Substitutions in a minibinder against a PRD domain-containing protein

The target is a PRD domain-containing protein from Bacillales.

Target sequence: MDATLKERVDLLHDTNQINDEIYHRLPGIFDEVEKYLDVILTEENAGSFASHVSVALQRISENNPVTEISDELKSVIEANPKYYQFAKEVLSAGSLNVDAEAAFITLYFCLLTGEENA

Starting binder: SDEEVREILEILKRLIENASAAELEIIASILDQIEALAQRGMSPSIRRFLEQVRAEAREARRRR

Backbone model:
């Protein structure tokens, strides 16, 4: 995990927004995201993303994921099936329905890559 | 790219119309990510659209 993001994650943990298990998982999760997307995650480009993933994992740990899947989220999933599947792997939620959570993370992946298929 | 940001802003704008309180917090977080990208360089038209969508999200939160 990049040192600039470590400060943000430490703060989330120190203020009890994420539990110990999530805190220890996040470095590995961010490394996998960097490898999959071929990006470097820093506070400047990914601070909001880091907080979002951390808090989403906390919601899942409390059995309280966002569950409503609007037509707009379905369109995101359909347009980005590989990102969506990877987002579900990142969340690693077992039996919980995290489809909506993964759809929102898919939007972050699109932003992080800034991808143009020219 | 500006085009991808514009497409995402359009998606967020549509999501705001029927978003729950929890979804509005998530949308606000994604808008914060877009704002961070804008500070590194973004066309004036996209920045205006970002500000429009952020205002709509704030208004939706007040109504809920």
């Amino acid at each position: 995990m990049d040192a600039t993001l470590k400060e943000r994650v430490d703060l989330l943990h120190d203020t009890n927004q994420i539990n110990d298990e999530i805190y220890h998982r996040l470095p590995g999760i961010f490394d996998e995201v960097e490898k999959y997307l071929d990006v470097i995650l820093t506070e400047e480009n990914a601070g909001s993303f880091a907080s979002h993933v951390s808090v989403a994992l906390q919601r899942i740990s409390e059995n309280n994921p966002v569950t409503e899947i609007s037509d707009e989220l379905k369109s995101v999933i359909e347009a980005n099936p590989k990102y969506y599947q990877f987002a579900k792997e990142v969340l690693s939620a077992g039996s919980l329905n995290v489809d909506a959570e993964a759809a929102f993370i898919t939007l972050y992946f699109c932003l992080l890559t800034g991808e143009e298929n020219a | 790219s500006d085009e991808e940001v514009r497409e995402i802003l359009e998606i967020l704008k549509r999501l705001i119309e029927n978003a729950s309180a929890a979804e509005l917090e998530i949308i606000a977080s994604i808008l914060d990510q877009i704002e961070a990208l804008a500070q590194r360089g973004m066309s004036p038209s996209i920045r205006r659209f970002l500000e429009q969508v952020r205002a709509e999200a704030r208004e939706a939160r007040r109504r809920r």

All structures and binding changes here come from a model's assessment of each variant's interface, and none is measured.

1. Binder L12, in helix 1, only grazes target L107. How does L12F compare with the starting design, the first incumbent? It underperforms in silico. The ring rests against L107, but elsewhere binder S29 loses its side-chain hydrogen bond to target Y108. Accommodating the larger residue may shift the binder unfavorably.

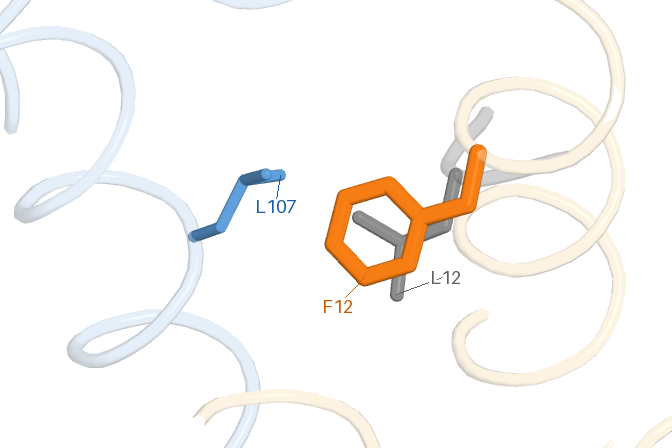
L12F near target L107, with the old side chain gray, the new one orange and the target residue blue. Here and below, any dashes link polar atoms that lie close in one sampled model; the text goes by what most predictions agree on, which may be fewer bonds.

2. In helix 2, binder S29 hydrogen-bonds to target Y108 through both backbone and side chain. What does S29D do? Predicted binding is weaker. The links to Y108 give way to a backbone hydrogen bond with target S48, suggesting that a larger, charged group fits poorly beside the tyrosine.

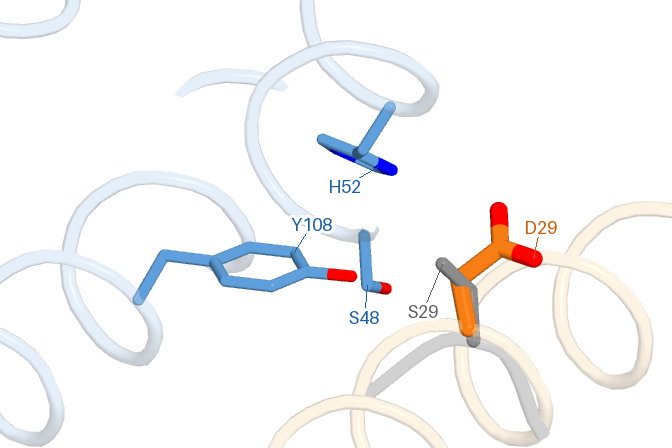
S29D with target S48, H52 and Y108.

3. Binder Q33, in helix 2, hydrogen-bonds to the target backbone at N45 and lies against Y108 and L111. What follows from shortening it with Q33N? The mutant is disfavored by the calculation. Asparagine keeps those partners and adds target S48, so the contacts do not explain the loss.

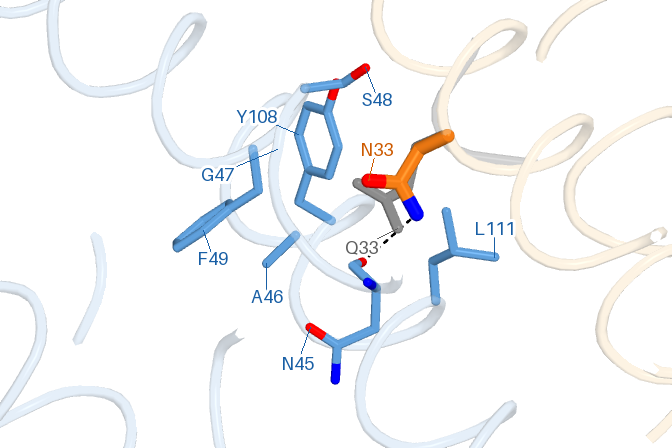
Q33N among target N45, S48, Y108 and L111.

4. Early in helix 1, binder E4 scarcely reaches target G114. How does E4V fare? It outperforms the starting design in silico by a wide margin and becomes the incumbent. Valine nestles against target C110, G114 and E115. A compact nonpolar group probably suits this patch better than a carboxylate, which the target's acidic E115 and E116 could repel.

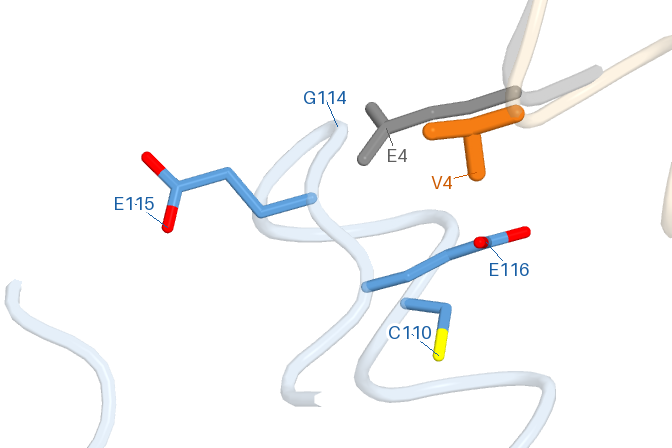
E4V beside target C110, G114, E115 and E116.

5. Binder I26, in helix 2, leans on the rings of target H52 and F104. What happens when I26S is added to the E4V design? The substitution is expected to reduce affinity. Serine still meets F104 but loses H52, and binder I8 leaves target L107. A small polar side chain likely covers this aromatic surface too poorly.

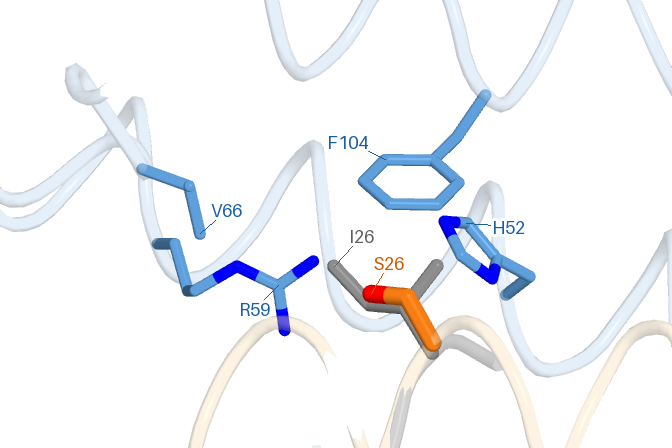
I26S with target H52, R59, V66 and F104.

6. One turn along, binder I30 contacts target Y108 and makes a backbone hydrogen bond to it. Does I30A change the prediction? Yes, the mutant underperforms in silico. Both interactions persist, and binder L15 gains target F104, leaving no obvious cause. Alanine may simply bury less nonpolar surface.

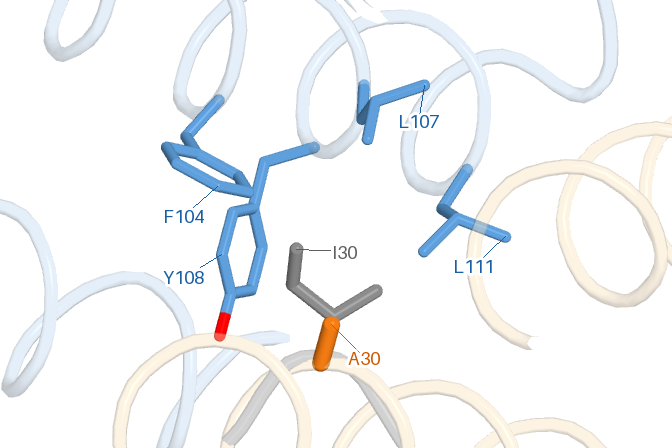
I30A facing target F104, L107, Y108 and L111.

7. In the incumbent, the binder's N-terminal S1 only brushes target G114. What is the effect of S1G? Predicted binding is about the same, and the incumbent stays. Glycine forms a backbone-to-backbone hydrogen bond with G114, as serine did in the starting design. The serine side chain appears to contribute little.

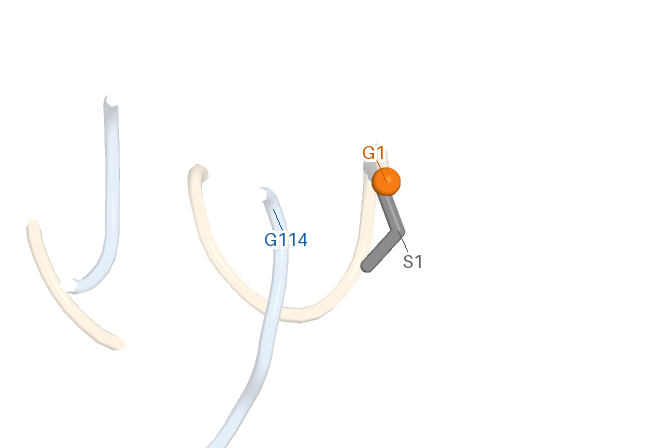
S1G next to target G114.

8. Binder R14, in helix 1, lies along target E72. How does the calculation treat R14W? It disfavors the mutant. Tryptophan keeps the contact with E72 but carries no positive charge, and an acidic neighbor plausibly prefers arginine to a bulky neutral ring.

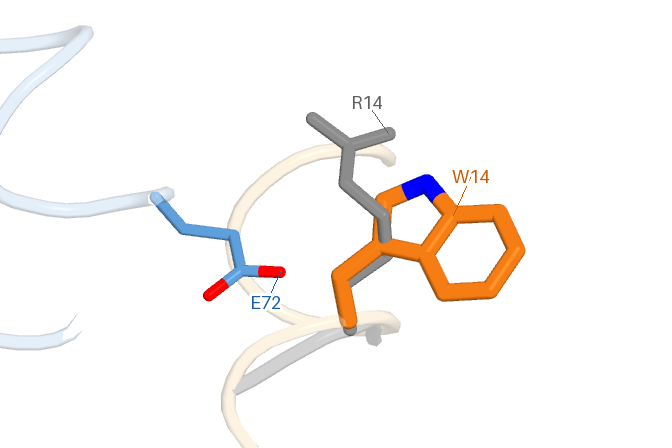
R14W alongside target E72.

9. Its neighbor, binder L15, touches target E72 and L73. What comes of L15F? Predicted binding weakens. Phenylalanine retains both partners and reaches target F104, while binder E23 loses its own contact with F104. The ring may be crowding a surface that helix 2 already uses.

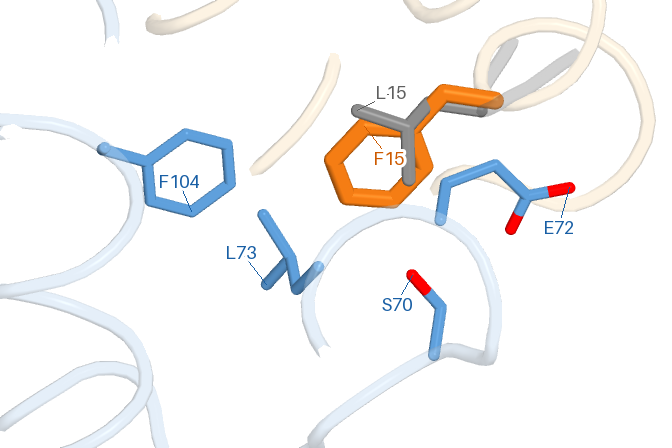
L15F with target S70, E72, L73 and F104.

10. Binder I26 spans target H52 and F104. Does swapping it for its isomer, I26L, matter? It does, and is expected to reduce affinity. Leucine keeps both rings and adds target V66, but binder I8 parts from target L107 and binder Q33 from target L111. Taken with I26S, this suggests that isoleucine's shape matters as well as its hydrophobicity.

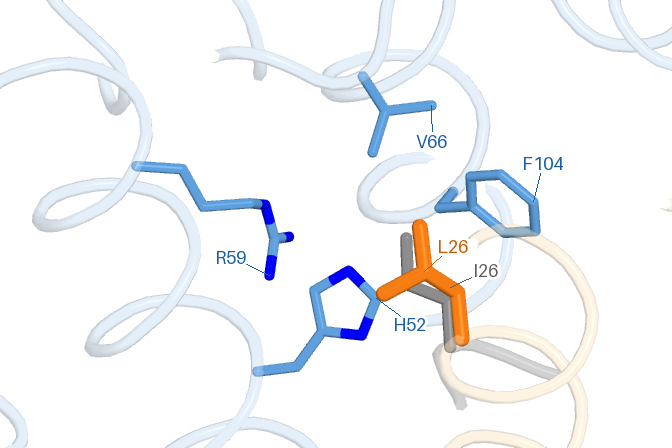
I26L amid target H52, R59, V66 and F104.

11. Farther along helix 2, binder L37 sits against target L111. How does L37R compare with the incumbent? It underperforms in silico. Arginine finds no lasting partner on the target, and binder I8 loses target L107. New contacts from binder Q33 to target A46 and S48 apparently cannot make up for the lost hydrophobic packing.

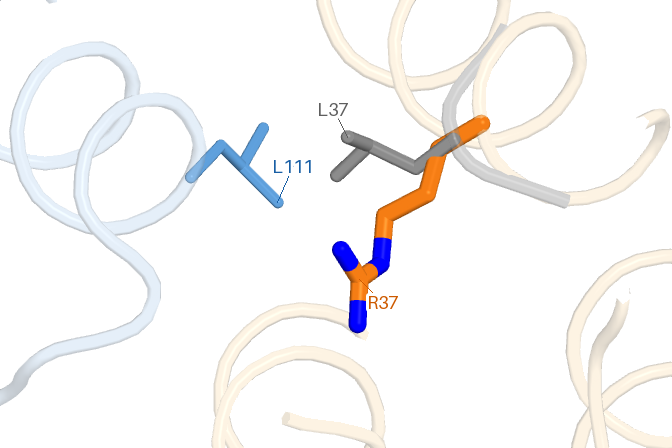
L37R near target L111.

12. Binder E7, in helix 1, holds its negative charge close to target E116. What does E7T bring? The calculation is essentially indifferent, so E7 remains. Threonine removes the like-charge pairing but hardly touches E116. The repulsion may be mild to begin with, as expected if water screens it near the end of the target chain.

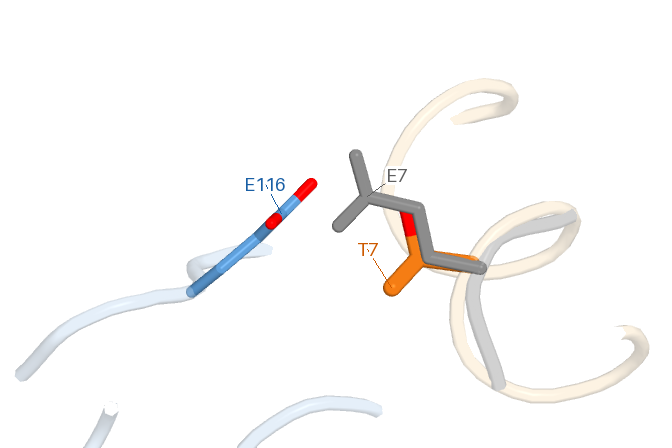
E7T beside target E116.

13. In helix 2, binder I30 engages target Y108, while binder A36 just skims target E44. What is the result of I30N+A36L? Predicted binding is far weaker. N30 keeps the Y108 interactions, L36 only grazes target E43, E44, G47 and S48, and binder I8 loses target L107. Placing a polar amide among hydrophobic residues could be costly, but neither substitution is tested alone, so the blame cannot be assigned.

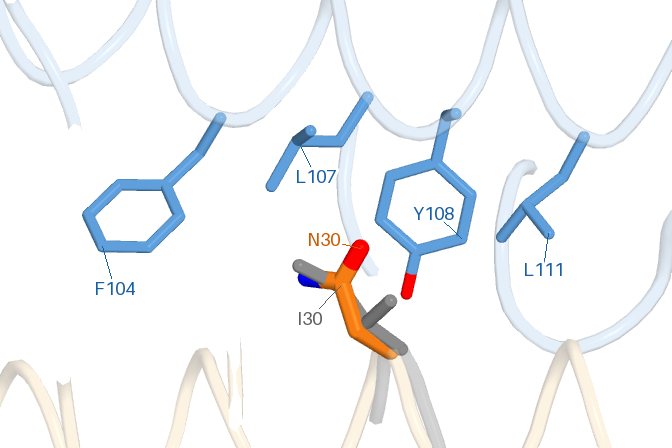
I30N with target F104, L107, Y108 and L111.

14. Binder I8, in helix 1, covers target L107 and L111. Binder Q33 now hydrogen-bonds to the target backbone at N45 and F49, besides touching Y108 and L111. How does I8V+Q33A fare? It roughly ties the incumbent in silico and is not kept. V8 retains only L111 and A33 only Y108, while binder I11 picks up target L107. That new contact may compensate, or the lost ones may be worth little.

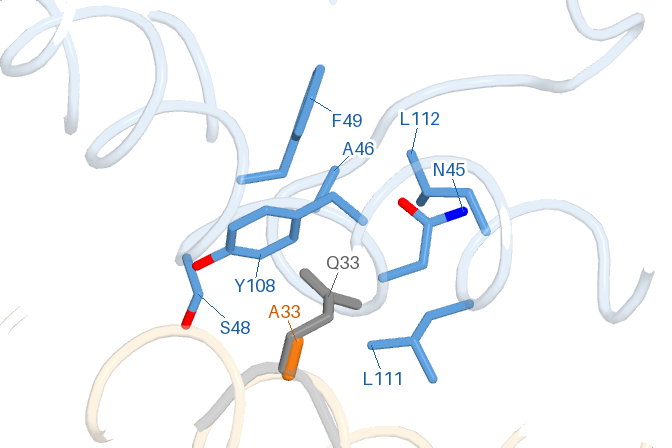
Q33A among target N45, F49, Y108 and L111.

15. Binder S1 still makes only glancing contact with target G114. What about S1L? It is strongly disfavored by the calculation. Leucine settles on G114, yet binder I8 separates from target L107 and binder Q33 from target L111. Since glycine is tolerated, bulk at the terminus may disturb how the binder sits, though these contacts do not explain the size of the drop.

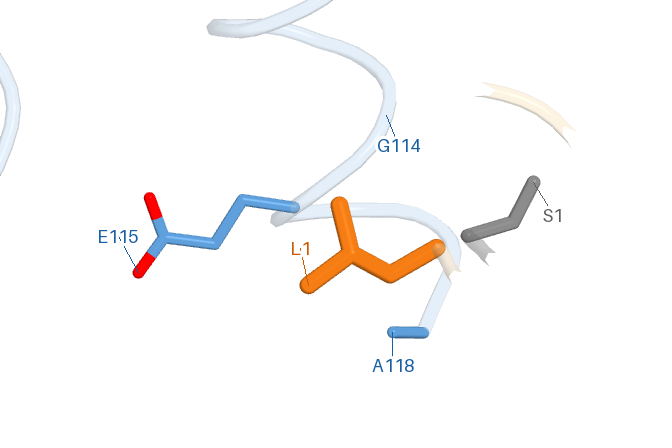
S1L with target G114, E115 and A118.

16. In helix 2, binder E23 rests on target F104, and binder S29 hydrogen-bonds to target Y108. What does E23V+S29G do? The pair is expected to enhance affinity, and this mutant becomes the incumbent. V23 contacts target E68 as well as F104, G29 keeps the backbone bond to Y108, and binder loop residue S20 gains backbone and side-chain hydrogen bonds to E68. Removing a negative charge may let E68 approach, although the two substitutions' contributions cannot be separated.

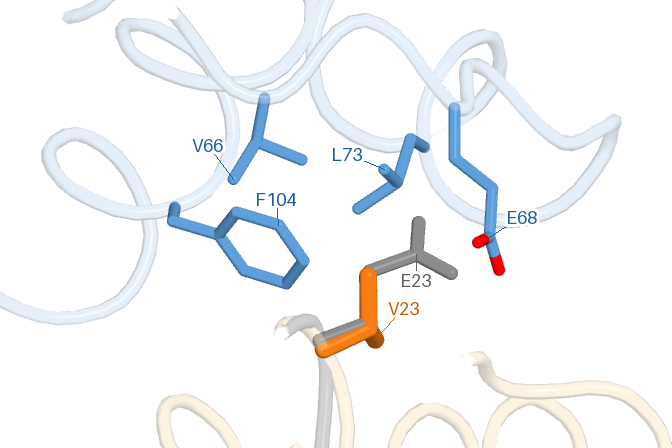
E23V facing target V66, E68, L73 and F104.

17. In this incumbent, binder Q33 still bonds to the target backbone at N45 and F49 and touches Y108 and L111. What does Q33A do by itself? Predicted binding is little changed, and glutamine stays. Alanine keeps only Y108, while salt bridges form from binder R14 to target E72 and from binder R40 to target E44. The glutamine's hydrogen bonds seem replaceable, so the trouble with Q33N is probably not shortening alone.

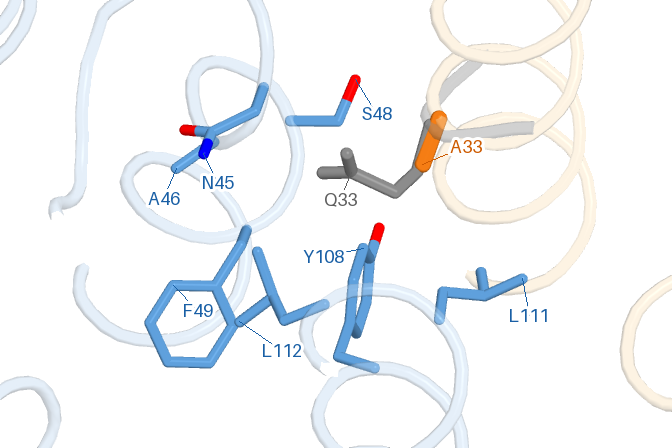
Q33A with target N45, F49, Y108 and L111.

18. Binder I8 lies on target L107 and L111, and binder V23 on target E68 and F104. How does I8K+V23L compare? It underperforms in silico. Both positions keep their partners, and K8 adds target C110 and a salt bridge to target E116, but binder S20 loses its backbone bond to E68. Lysine may pay to bury its charge near the leucines, or L23 may nudge the binder's loop aside; this mutant cannot distinguish the two.

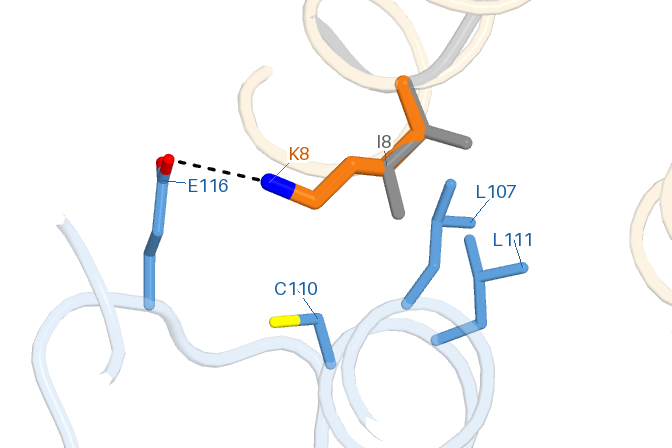
I8K beside target L107, C110, L111 and E116.

The best design overall is E4V+E23V+S29G. Its predicted binding is far stronger than the starting binder's, and its interface is modelled with confidence.

Final binder: SDEVVREILEILKRLIENASAAVLEIIAGILDQIEALAQRGMSPSIRRFLEQVRAEAREARRRR

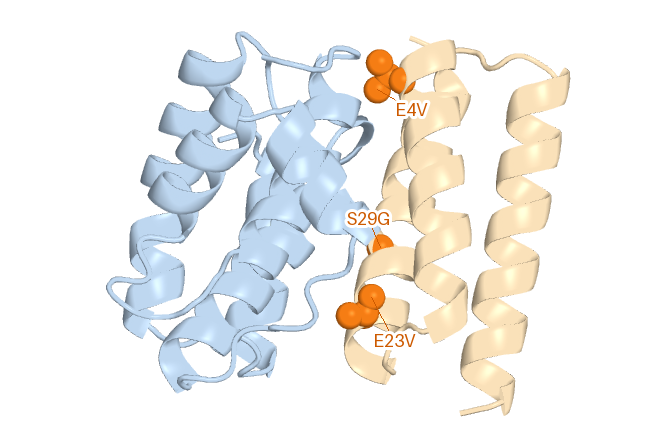
The final complex, with the target pale blue, the binder pale orange and the side chains changed from the start as orange spheres.

The predictions favor a binder that lays aliphatic side chains over the target's F104, L107, Y108 and L111. On the binder, I26 is preferred to serine or leucine, I30 to alanine, and L37 to arginine. Binder I8 and I34 also cover this patch, while I11 and L15 reach target V76 and L73.

Near the target's acidic loops, the predictions favor compact, uncharged residues. Valine at binder position 4 is the clearest case. Valine at 23 is favored together with glycine at 29, a combination in which binder S20 bonds to target E68. Arginine is preferred to tryptophan at binder position 14, opposite target E72. There is some freedom at binder position 7, which accepts threonine, and at 33, which accepts alanine but not asparagine.

The calculation argues against leucine at the binder's N-terminus, aromatic rings at positions 12, 14 and 15, and aspartate at 29. Several of these gain a local contact while another is lost elsewhere, so a substitution is best judged by what happens across the whole modelled interface.